# Fitting a minibinder to the strands and helices of a HicB family protein

The site on this HicB family protein from Flavobacterium posed a mixed chemical problem. Its strands presented tyrosine rings and a leucine beside backbone groups available for hydrogen bonding, while its helices interspersed nonpolar side chains with polar and charged ones. A binder had to cover greasy surface without leaving buried polar groups unpaired.

Target sequence: MSFNFKEIKESIRIKDKEIKLKVLTFSGKDGDYYVVVSPALLVSGYGNTEEEAEESFKANLETFCRDLMVLDSEQRDLELKKLGFLKEKYHTKNFSKAYIDENGVLHGLEKSSIRTSMLEATV

Starting binder, 72 residues: SRERKELAERILPIIEAAIAASDAGDTNPPETLAALDEIQKAQIELGMPDTGGSDLSLPRAARAFREFIESQ

Predicted complex (target, then binder):
Amino acid sequence: MSFNFKEIKESIRIKDKEIKLKVLTFSGKDGDYYVVVSPALLVSGYGNTEEEAEESFKANLETFCRDLMVLDSEQRDLELKKLGFLKEKYHTKNFSKAYIDENGVLHGLEKSSIRTSMLEATV
Amino acid sequence: SRERKELAERILPIIEAAIAASDAGDTNPPETLAALDEIQKAQIELGMPDTGGSDLSLPRAARAFREFIESQ
């Protein structure tokens, strides 16, 4: 699968008590473990099967959103800025190839196992 | 076991370094993701709760590893 990573825009939008996400996720194998990761949010999940890794990722994403929502507005903006988001109308960022090593492989994942998806979710 | 305690003792500094980098605003995504990878692999090996799945959860992960070490 081939993507133009320089043109992919990721976003997080917080309105009332909802968080709407549009972020890339990568899944694959790391040795005997399965992993799902969102580099934009620095959220990952691990498991002994693909299903376990997906469940771990979903739980960790929900926890990330909960942790974000307990912060006040100023602190939320600071944490999102630390993750590299720019605030215009809402927080956005472009995908960075800095997450990809010199072999075109996302850090820590076996090259032949990597799958990429755009996650659009409301949490 | 002594081996399980030693694993946790090797991971705790990794967590603390990631927390320090985040607090300083010096988060490097590949390095942070590598730290999360090591933390979560150790959590699976030690049968610990999955508290190391994001940068925001690192303080809770550090607490869990300290408590694990003290319990051994």
């Amino acid at each position: 699968m081939s993507f133009n990573f320089k043109e992919i825009k990721e976003s997080i939008r917080i309105k009332d008590k909802e968080i709407k996400l549009k972020v890339l996720t990568f899944s694959g194998k790391d040795g005997d473990y399965y992993v799902v990761v969102s580099p934009a949010l620095l959220v990952s999940g691990y498991g002994n099967t693909e299903e376990e890794a997906e469940e771990s990722f979903k739980a960790n994403l929900e926890t990330f959103c909960r942790d974000l929502m307990v912060l006040d507005s100023e602190q939320r903006d600071l944490e999102l800025k630390k993750l590299g988001f720019l605030k215009e109308k809402y927080h956005t960022k472009n995908f960075s190839k800095a997450y990809i090593d010199e072999n075109g492989v996302l850090h820590g994942l076996e090259k032949s196992s990597i799958r990429t998806s755009m996650l659009e979710a409301t949490v | 076991s002594r081996e399980r305690k030693e694993l946790a003792e090797r991971i705790l500094p990794i967590i603390e370094a990631a927390i320090a980098a985040s607090d300083a605003g010096d988060t490097n995504p590949p390095e942070t993701l590598a730290a999360l990878d090591e933390i979560q692999k150790a959590q699976i090996e030690l049968g610990m709760p999955d508290t190391g799945g994001s940068d925001l959860s690192l303080p809770r992960a550090a607490r869990a590893f300290r408590e694990f070490i003290e319990s051994q």

All structures and outcomes here were computed from models of the interface, not measured. Each mutant was compared with the working design, the best sequence up to that point.

## 1. Asp37Trp + Glu45Ser + Asp55Leu

In binder helix 2, Asp37 hydrogen-bonded to target Tyr46 near the like-charged Asp30, and Glu45 grazed target Tyr33. In helix 3, Asp55 packed against target Leu42 and bonded to its backbone.

Together, the swaps were predicted to be very helpful, and this mutant became the working design. Trp37 lay against target Val35, Val37, Tyr46, Leu106, Gly108 and Leu109 and hydrogen-bonded to Ser44. Leu55 kept only the packing, and Ser45 made no lasting contact. Reduced repulsion or added burial may have contributed, but no swap was isolated.

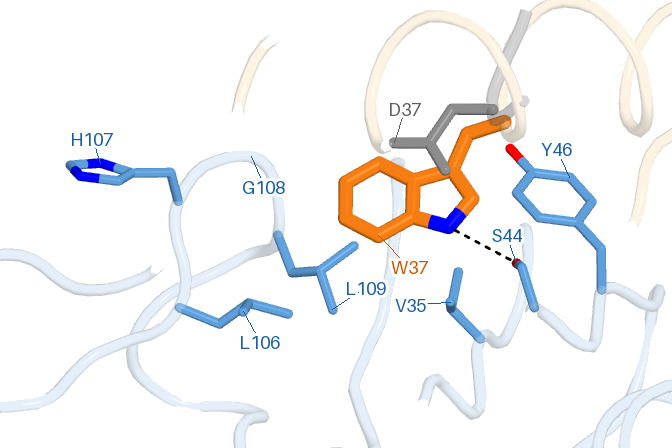
Asp37Trp, with the old side chain gray, the new one orange, and target residues including Val35, Ser44, Tyr46 and Leu109 blue. Only one of the repeated predictions is pictured each time, with dashes for its possible hydrogen bonds; a bond that most other predictions lack is treated as absent in the text.

## 2. Lys41Arg + Asp50Thr + Gly53Val

Binder Lys41 rested on target Tyr33 and Tyr46. In the following loop, Asp50 hydrogen-bonded to target Ser56 and Asn60, and Gly53 paired backbones with target Ser44.

The combination was predicted to be harmful. Arg41 formed a salt bridge with target Asp30 and Thr50 found hydrogen bonds, but Val53 lost the backbone pairing. Branched side chains may have suited this loop poorly.

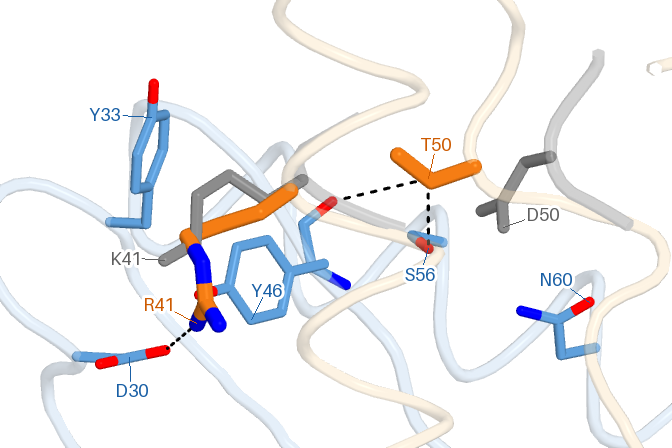
Lys41Arg and Asp50Thr with target Asp30, Tyr33, Tyr46, Ser56 and Asn60.

## 3. Asp50Glu

This swap lengthened the binder acid that bonded to target Ser56 and Asn60. Its predicted effect was harmful. Glu50 kept the same partners and charge, which suggested that the longer, more flexible chain reached them at a greater cost.

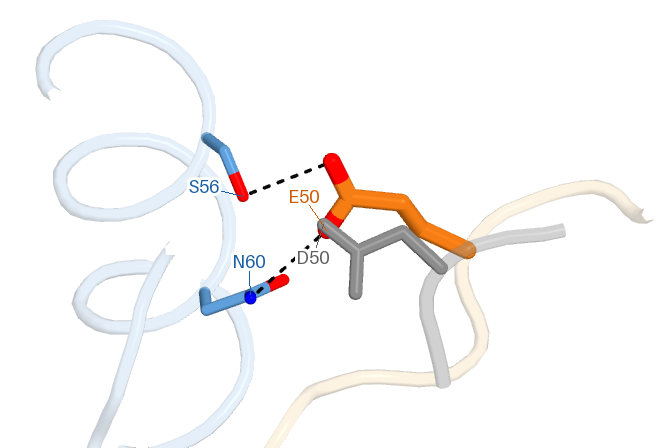
Asp50Glu beside target Ser56 and Asn60.

## 4. Asp50Gln + Ser54Leu + Ser57Lys

Binder Asp50 held target Ser56 and Asn60, Ser54 brushed target Leu42, Val43 and Phe64, and Ser57 skimmed target Asp67.

This mutant was predicted to be very harmful. Leu54 met target Phe64, Asp67 and Leu68, and Lys57 paired with that aspartate. However, Gln50 bonded only to target Asn60, and binder Gly53 lost its backbone bond. Disturbing the loop probably outweighed the added contacts.

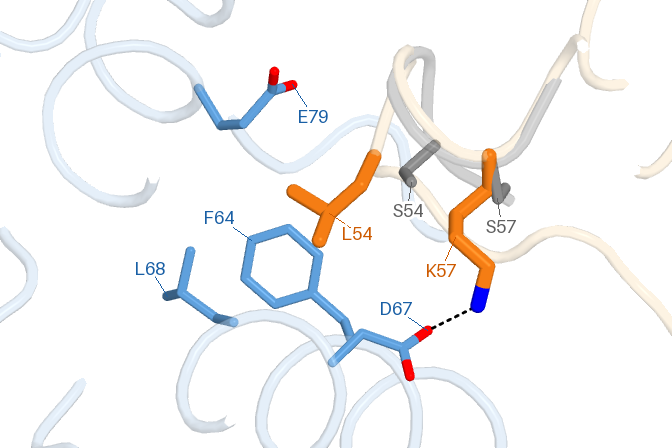
Ser54Leu and Ser57Lys near target Phe64, Asp67 and Leu68, with the old binder laid onto the new pose.

## 5. Pro30Arg + Leu56Phe + Ser57Thr

Binder Pro30 touched target His107, Leu56 sat among target Phe64, Asp67, Leu68 and Glu79, and Ser57 just reached target Asp67.

The set came out as harmful in the prediction. Arg30 hydrogen-bonded to target His107, Phe56 added target Leu71, and Thr57 stayed peripheral. Elsewhere, binder Gln40 lost a hydrogen bond to target Ser44, a possible cost of accommodating larger residues.

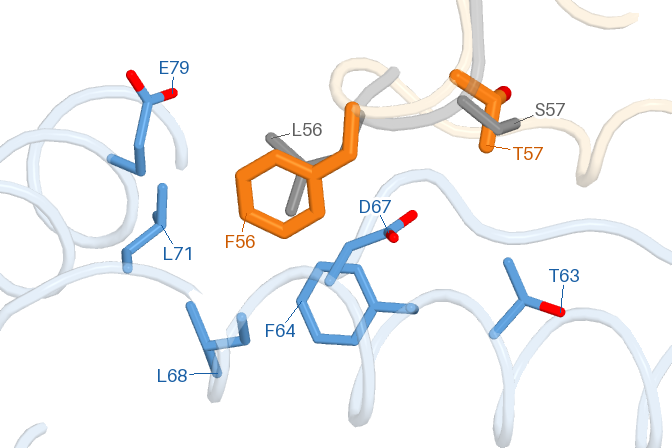
Leu56Phe and Ser57Thr with target Thr63, Phe64, Asp67, Leu68, Leu71 and Glu79.

## 6. Lys41Met + Asp50Leu + Arg60Lys

Binder Lys41 lay on target Tyr33 and Tyr46, Asp50 bonded to target Ser56 and Asn60, and Arg60 formed a salt bridge with target Asp67.

Replacing them was predicted to be severely harmful. The binder could not be placed reliably, leaving its new contacts unknown. Leucine's inability to make side-chain hydrogen bonds was one plausible cause.

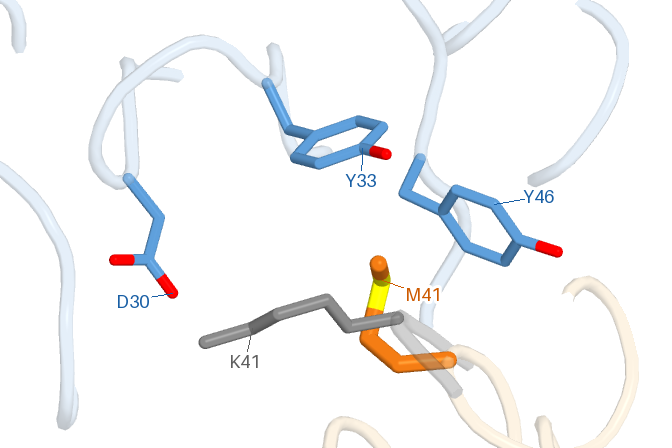
Lys41Met with target Asp30, Tyr33 and Tyr46.

## 7. Gly53Tyr

Binder Gly53 met target Ser44 through a backbone hydrogen bond. Tyrosine here was predicted to be harmful. It lay against target Asn60, Thr63 and Phe64 and bonded to Asp67, but the backbone pairing disappeared, as did bonds from binder Gln40 to target Ser44 and from binder Asp50 to target Ser56. The ring may have crowded its polar neighbours.

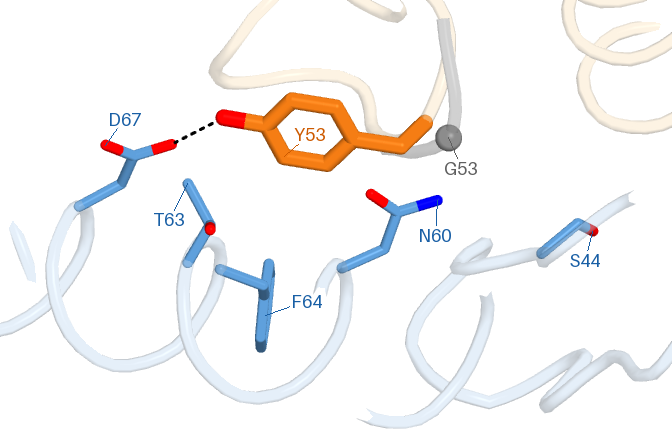
Gly53Tyr among target Ser44, Asn60, Thr63, Phe64 and Asp67.

## 8. Asp50His

A ring replaced the binder carboxylate that engaged target Ser56 and Asn60. The swap was predicted to be very harmful. His50 made only glancing contact with those residues and target Tyr46, suggesting that its shape fitted poorly where a compact acceptor had been.

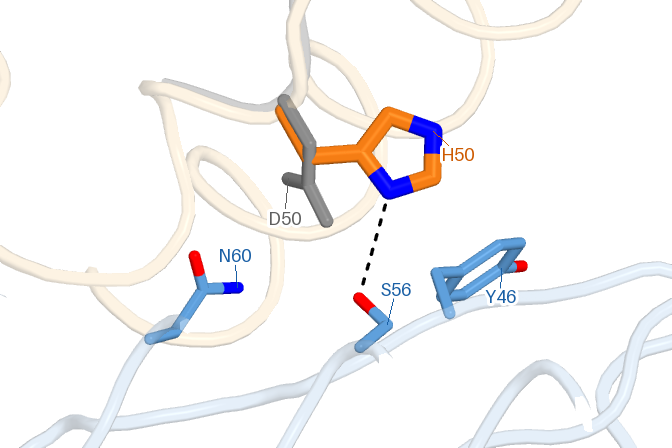
Asp50His near target Tyr46, Ser56 and Asn60.

## 9. Lys41Trp + Ile44Ser + Leu56Met

Binder Lys41 and Ile44 covered target Tyr33 and Tyr46, while Leu56 occupied the helical patch around target Leu68.

A strongly harmful effect was predicted. Met56 kept leucine's partners, but Trp41 packed only against target Tyr33, and the binder's new Ser44 offered target Tyr46 just a hydrogen bond. Lost nonpolar cover over the tyrosines was a likely contributor.

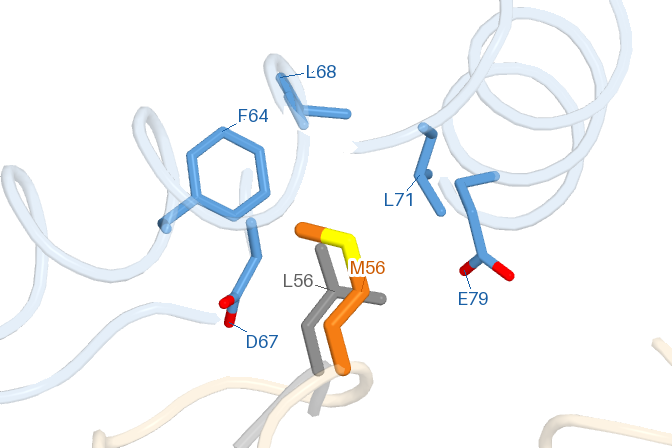
Leu56Met amid target Phe64, Asp67, Leu68, Leu71 and Glu79.

## 10. Thr32Lys + Trp37Phe + Gln40Lys

Binder Thr32 leaned on target Leu42, and Trp37 spanned the surface from target Val35 to Leu109. Gln40 hydrogen-bonded to the backbone and side chain of target Ser44.

These swaps were predicted to be very harmful. Lys32 retained its contact and Phe37 covered less surface, while neither Phe37 nor Lys40 bonded to target Ser44. Losing glutamine's grip on the strand may have mattered, although it was not tested alone.

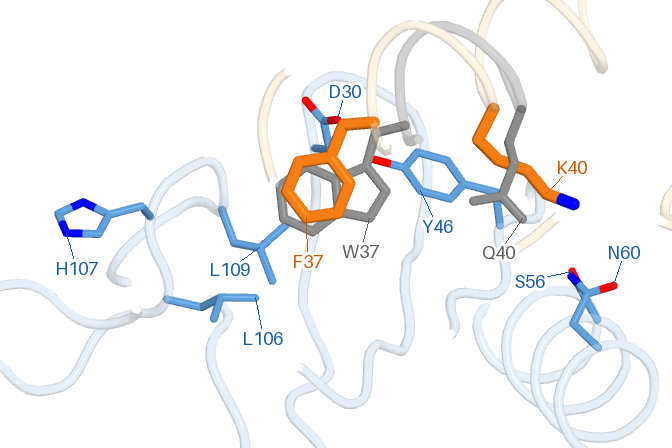
Trp37Phe and Gln40Lys with target residues including Asp30, Tyr46, Asn60 and Leu109.

## 11. Trp37Gly

Binder Trp37 hydrogen-bonded to target Ser44 and covered Val35, Val37, Tyr46, Leu106, Gly108 and Leu109.

Removing its side chain was predicted to be helpful, and this mutant became the working design. Gly37 scarcely reached target Tyr46, but binder Leu33 regained target Pro39, and binder Lys41 recovered its salt bridge to target Asp30. Less bulk may have let helix 2 settle without restoring the original aspartate's repulsion. That bridge had also appeared in harmful mutants, so it could not be the whole explanation.

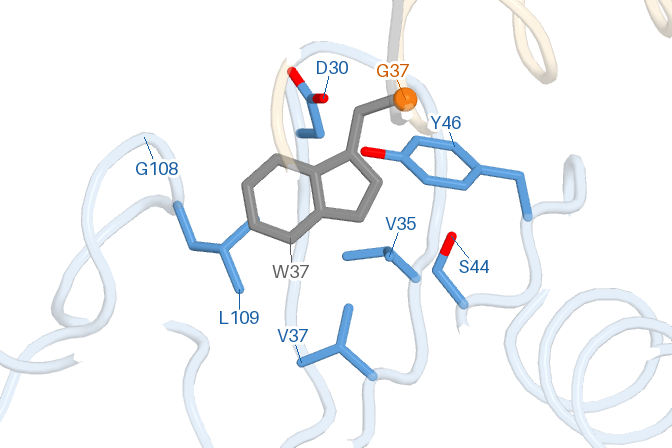
Trp37Gly with target residues including Asp30, Val35, Val37, Ser44 and Tyr46.

## 12. Gly53Leu

Binder Gly53 still paired with the backbone of target Ser44. Leucine was predicted to be harmless, bringing no appreciable change, and was not kept. Its backbone bonded to target Asn60 instead. Binder Asp50 lost its hydrogen bonds, while binder Gln40 gained one to target Asn60 and binder Leu36 met target Leu42. Gains and losses apparently balanced, so the loop's original bonds were not indispensable.

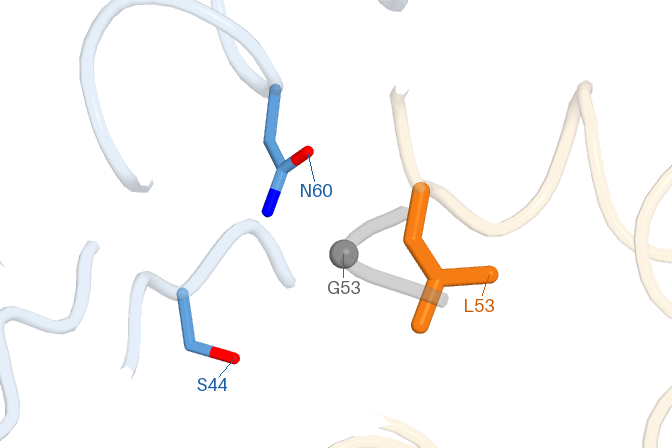
Gly53Leu beside target Ser44 and Asn60.

## 13. Leu33Val + Ile44Leu + Arg60Lys

Binder Leu33 rested against target Pro39 and Leu42, Ile44 covered target Tyr33 and Tyr46, and Arg60 paired with target Asp67.

The prediction for these conservative swaps was harmful. Leu44 kept the tyrosines and added target Gly47, but Val33 switched to target Val37 and Lys60 lost the salt bridge. Shorter reach at binder positions 33 and 60 offered a reasonable explanation.

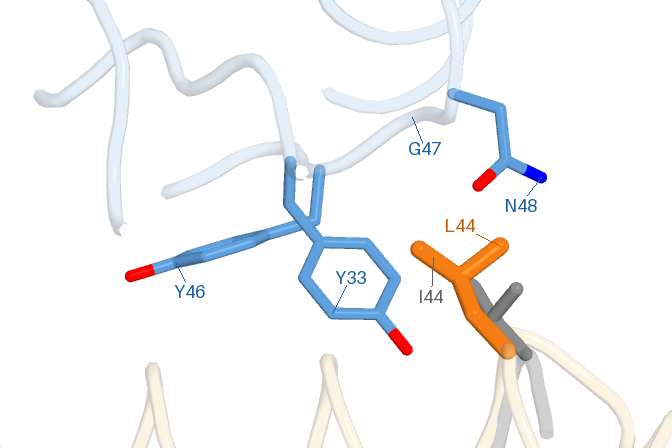
Ile44Leu with target Tyr33, Tyr46, Gly47 and Asn48.

## 14. Leu33Val + Leu36Val + Gly53His

Binder Leu33 contacted target Pro39 and Leu42, Leu36 grazed target Leu42 and Ser44, and Gly53 bonded to that serine's backbone.

The mutant was predicted to be markedly harmful. Val33 now met target Tyr99, Val36 remained marginal, and His53 rested on target Asn60 without the backbone bond. Loosening helix and loop together may have compounded the cost.

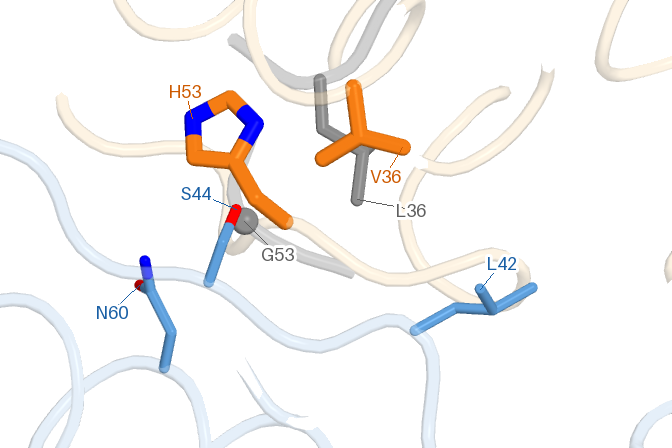
Gly53His and Leu36Val near target Leu42, Ser44 and Asn60.

## 15. Gln40Tyr + Lys41Phe + Ser57Asn

Binder Gln40 bonded to target Ser44, Lys41 engaged target Asp30, Tyr33 and Tyr46, and Ser57 lightly touched target Thr63 and Asp67.

Modelling predicted a very harmful effect and gave no dependable arrangement of the complex. Presumably the aromatic rings could not reproduce the polar interactions of glutamine and lysine.

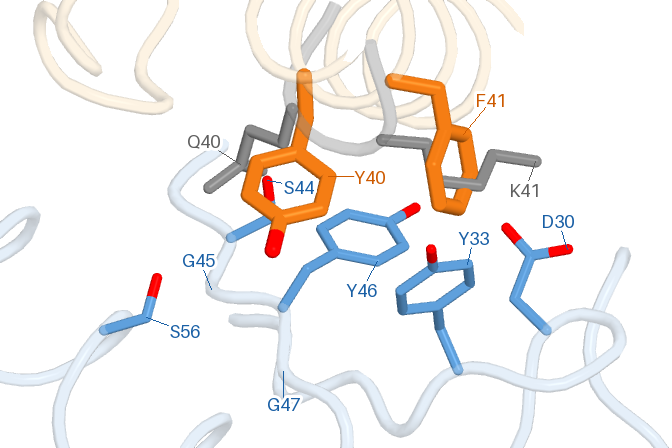
Gln40Tyr and Lys41Phe with target residues including Asp30, Tyr33, Ser44 and Tyr46.

## 16. Thr27Tyr

Thr27, in the binder's first loop, brushed target Leu42. The swap was predicted to be harmless but no improvement, so threonine stayed. Tyr27 lay against target Leu42 and Lys82 and bonded to the lysine's backbone. The contacts did not explain why this brought no gain.

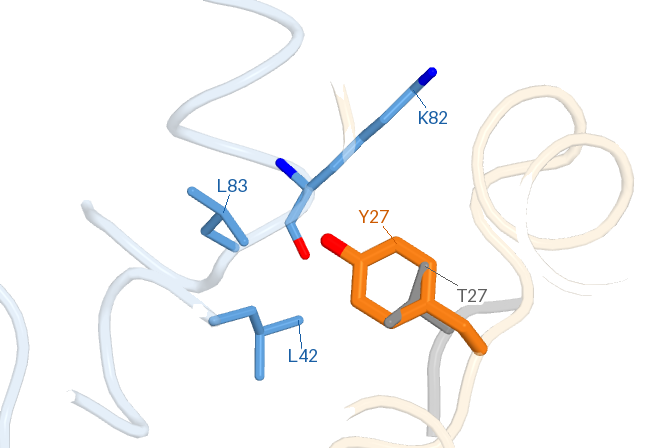
Thr27Tyr beside target Leu42, Lys82 and Leu83.

## 17. Asp23Gly + Leu36Lys + Arg60Glu

Binder Asp23, in helix 1, skimmed target Lys82, Leu36 grazed target Leu42 and Ser44, and Arg60 paired with target Asp67.

In combination, the swaps were predicted to be very harmful. The binder shifted, Lys36 bonded to the backbone of target Leu42, and neither Gly23 nor Glu60 held a stable contact. Reversing the charge opposite target Asp67 probably contributed.

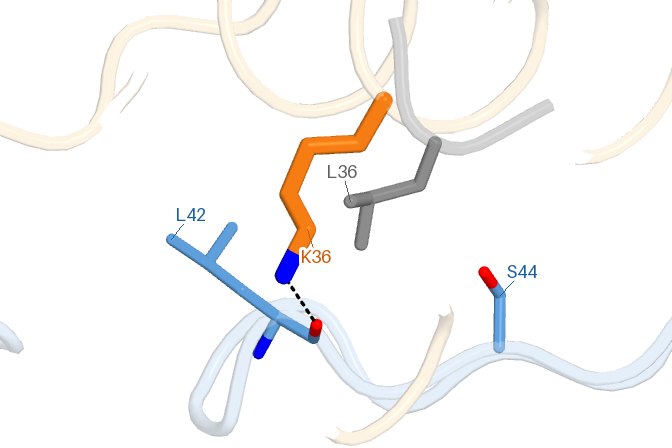
Leu36Lys near target Leu42 and Ser44.

## 18. Leu33Gln + Lys41Asn + Ile44Phe

Along binder helix 2, Leu33 met target Pro39 and Leu42, while Lys41 paired with target Asp30 and shared target Tyr33 and Tyr46 with Ile44.

Changing this face was predicted to be strongly harmful. Gln33 made only faint contacts, Asn41 lacked the salt bridge, and neither Asn41 nor Phe44 covered target Tyr46. The helix seemed to have lost both nonpolar fit and charge pairing.

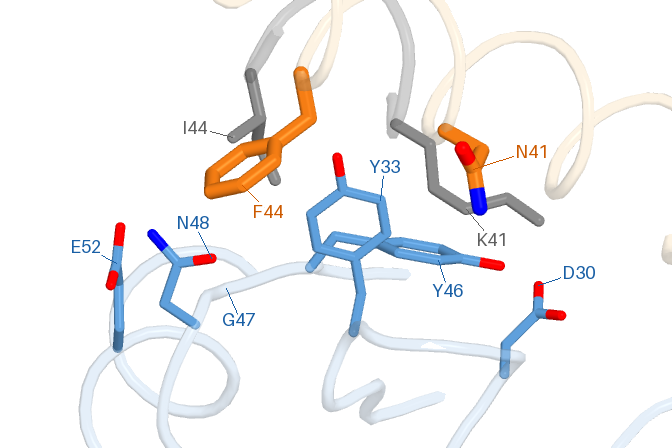
Ile44Phe and Lys41Asn with target residues including Asp30, Tyr33, Tyr46 and Asn48.

## 19. Gly37Trp + Lys41Trp + Ser54Trp

Binder Gly37 hardly met target Tyr46, Lys41 engaged target Asp30, Tyr33 and Tyr46, and Ser54 rested on target Phe64.

The tryptophans were predicted to be very harmful. Trp37 reached target Leu106, Trp41 target Leu109, and Trp54 target Phe64 and Asp67. The binder moved and lost its bonds to the backbone of target Ser44, suggesting that the combined bulk pushed it off the strand.

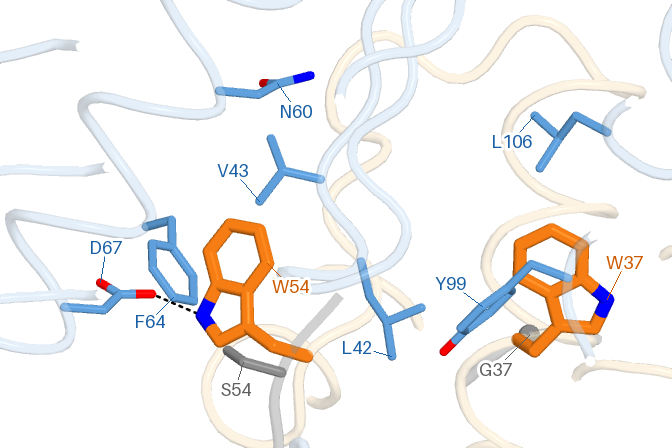
Ser54Trp and Gly37Trp near target Leu42, Phe64, Asp67 and Leu106, with the old binder laid onto the new pose.

## What the predictions favored

The best design was mutant 11, which carried Asp37Gly + Glu45Ser + Asp55Leu relative to the start. It was predicted to bind far better than the start, with a confidently modelled interface.

Final sequence: SRERKELAERILPIIEAAIAASDAGDTNPPETLAALGEIQKAQISLGMPDTGGSLLSLPRAARAFREFIESQ

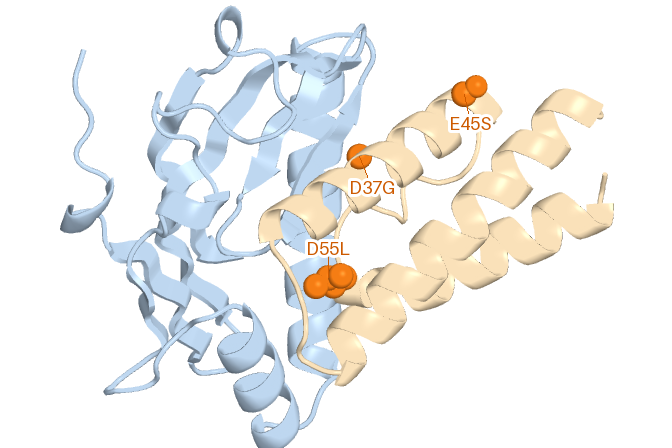
The final complex, with the target pale blue, the binder pale orange, and side chains differing from the start as orange spheres.

On binder helix 2, the predictions favored aliphatic Leu33 against target Pro39 and Leu42, and Ile44 against target Tyr33 and Tyr46. Between them, the amide of Gln40 bonded to target Ser44, and the long, positive Lys41 covered the tyrosines while reaching target Asp30. On helix 3, nonpolar Leu56 met target Leu68 and Arg60 paired with target Asp67. These preferences were inferred from combined swaps.

Single swaps gave firmer guidance on the binder: aspartate over glutamate or histidine at 50, glycine over tryptophan at 37, and glycine at 53, where leucine was tolerated. The predictions argued against aromatic rings at 53, acids facing the target's aspartates, and bulk that added contacts while displacing those along the target strand.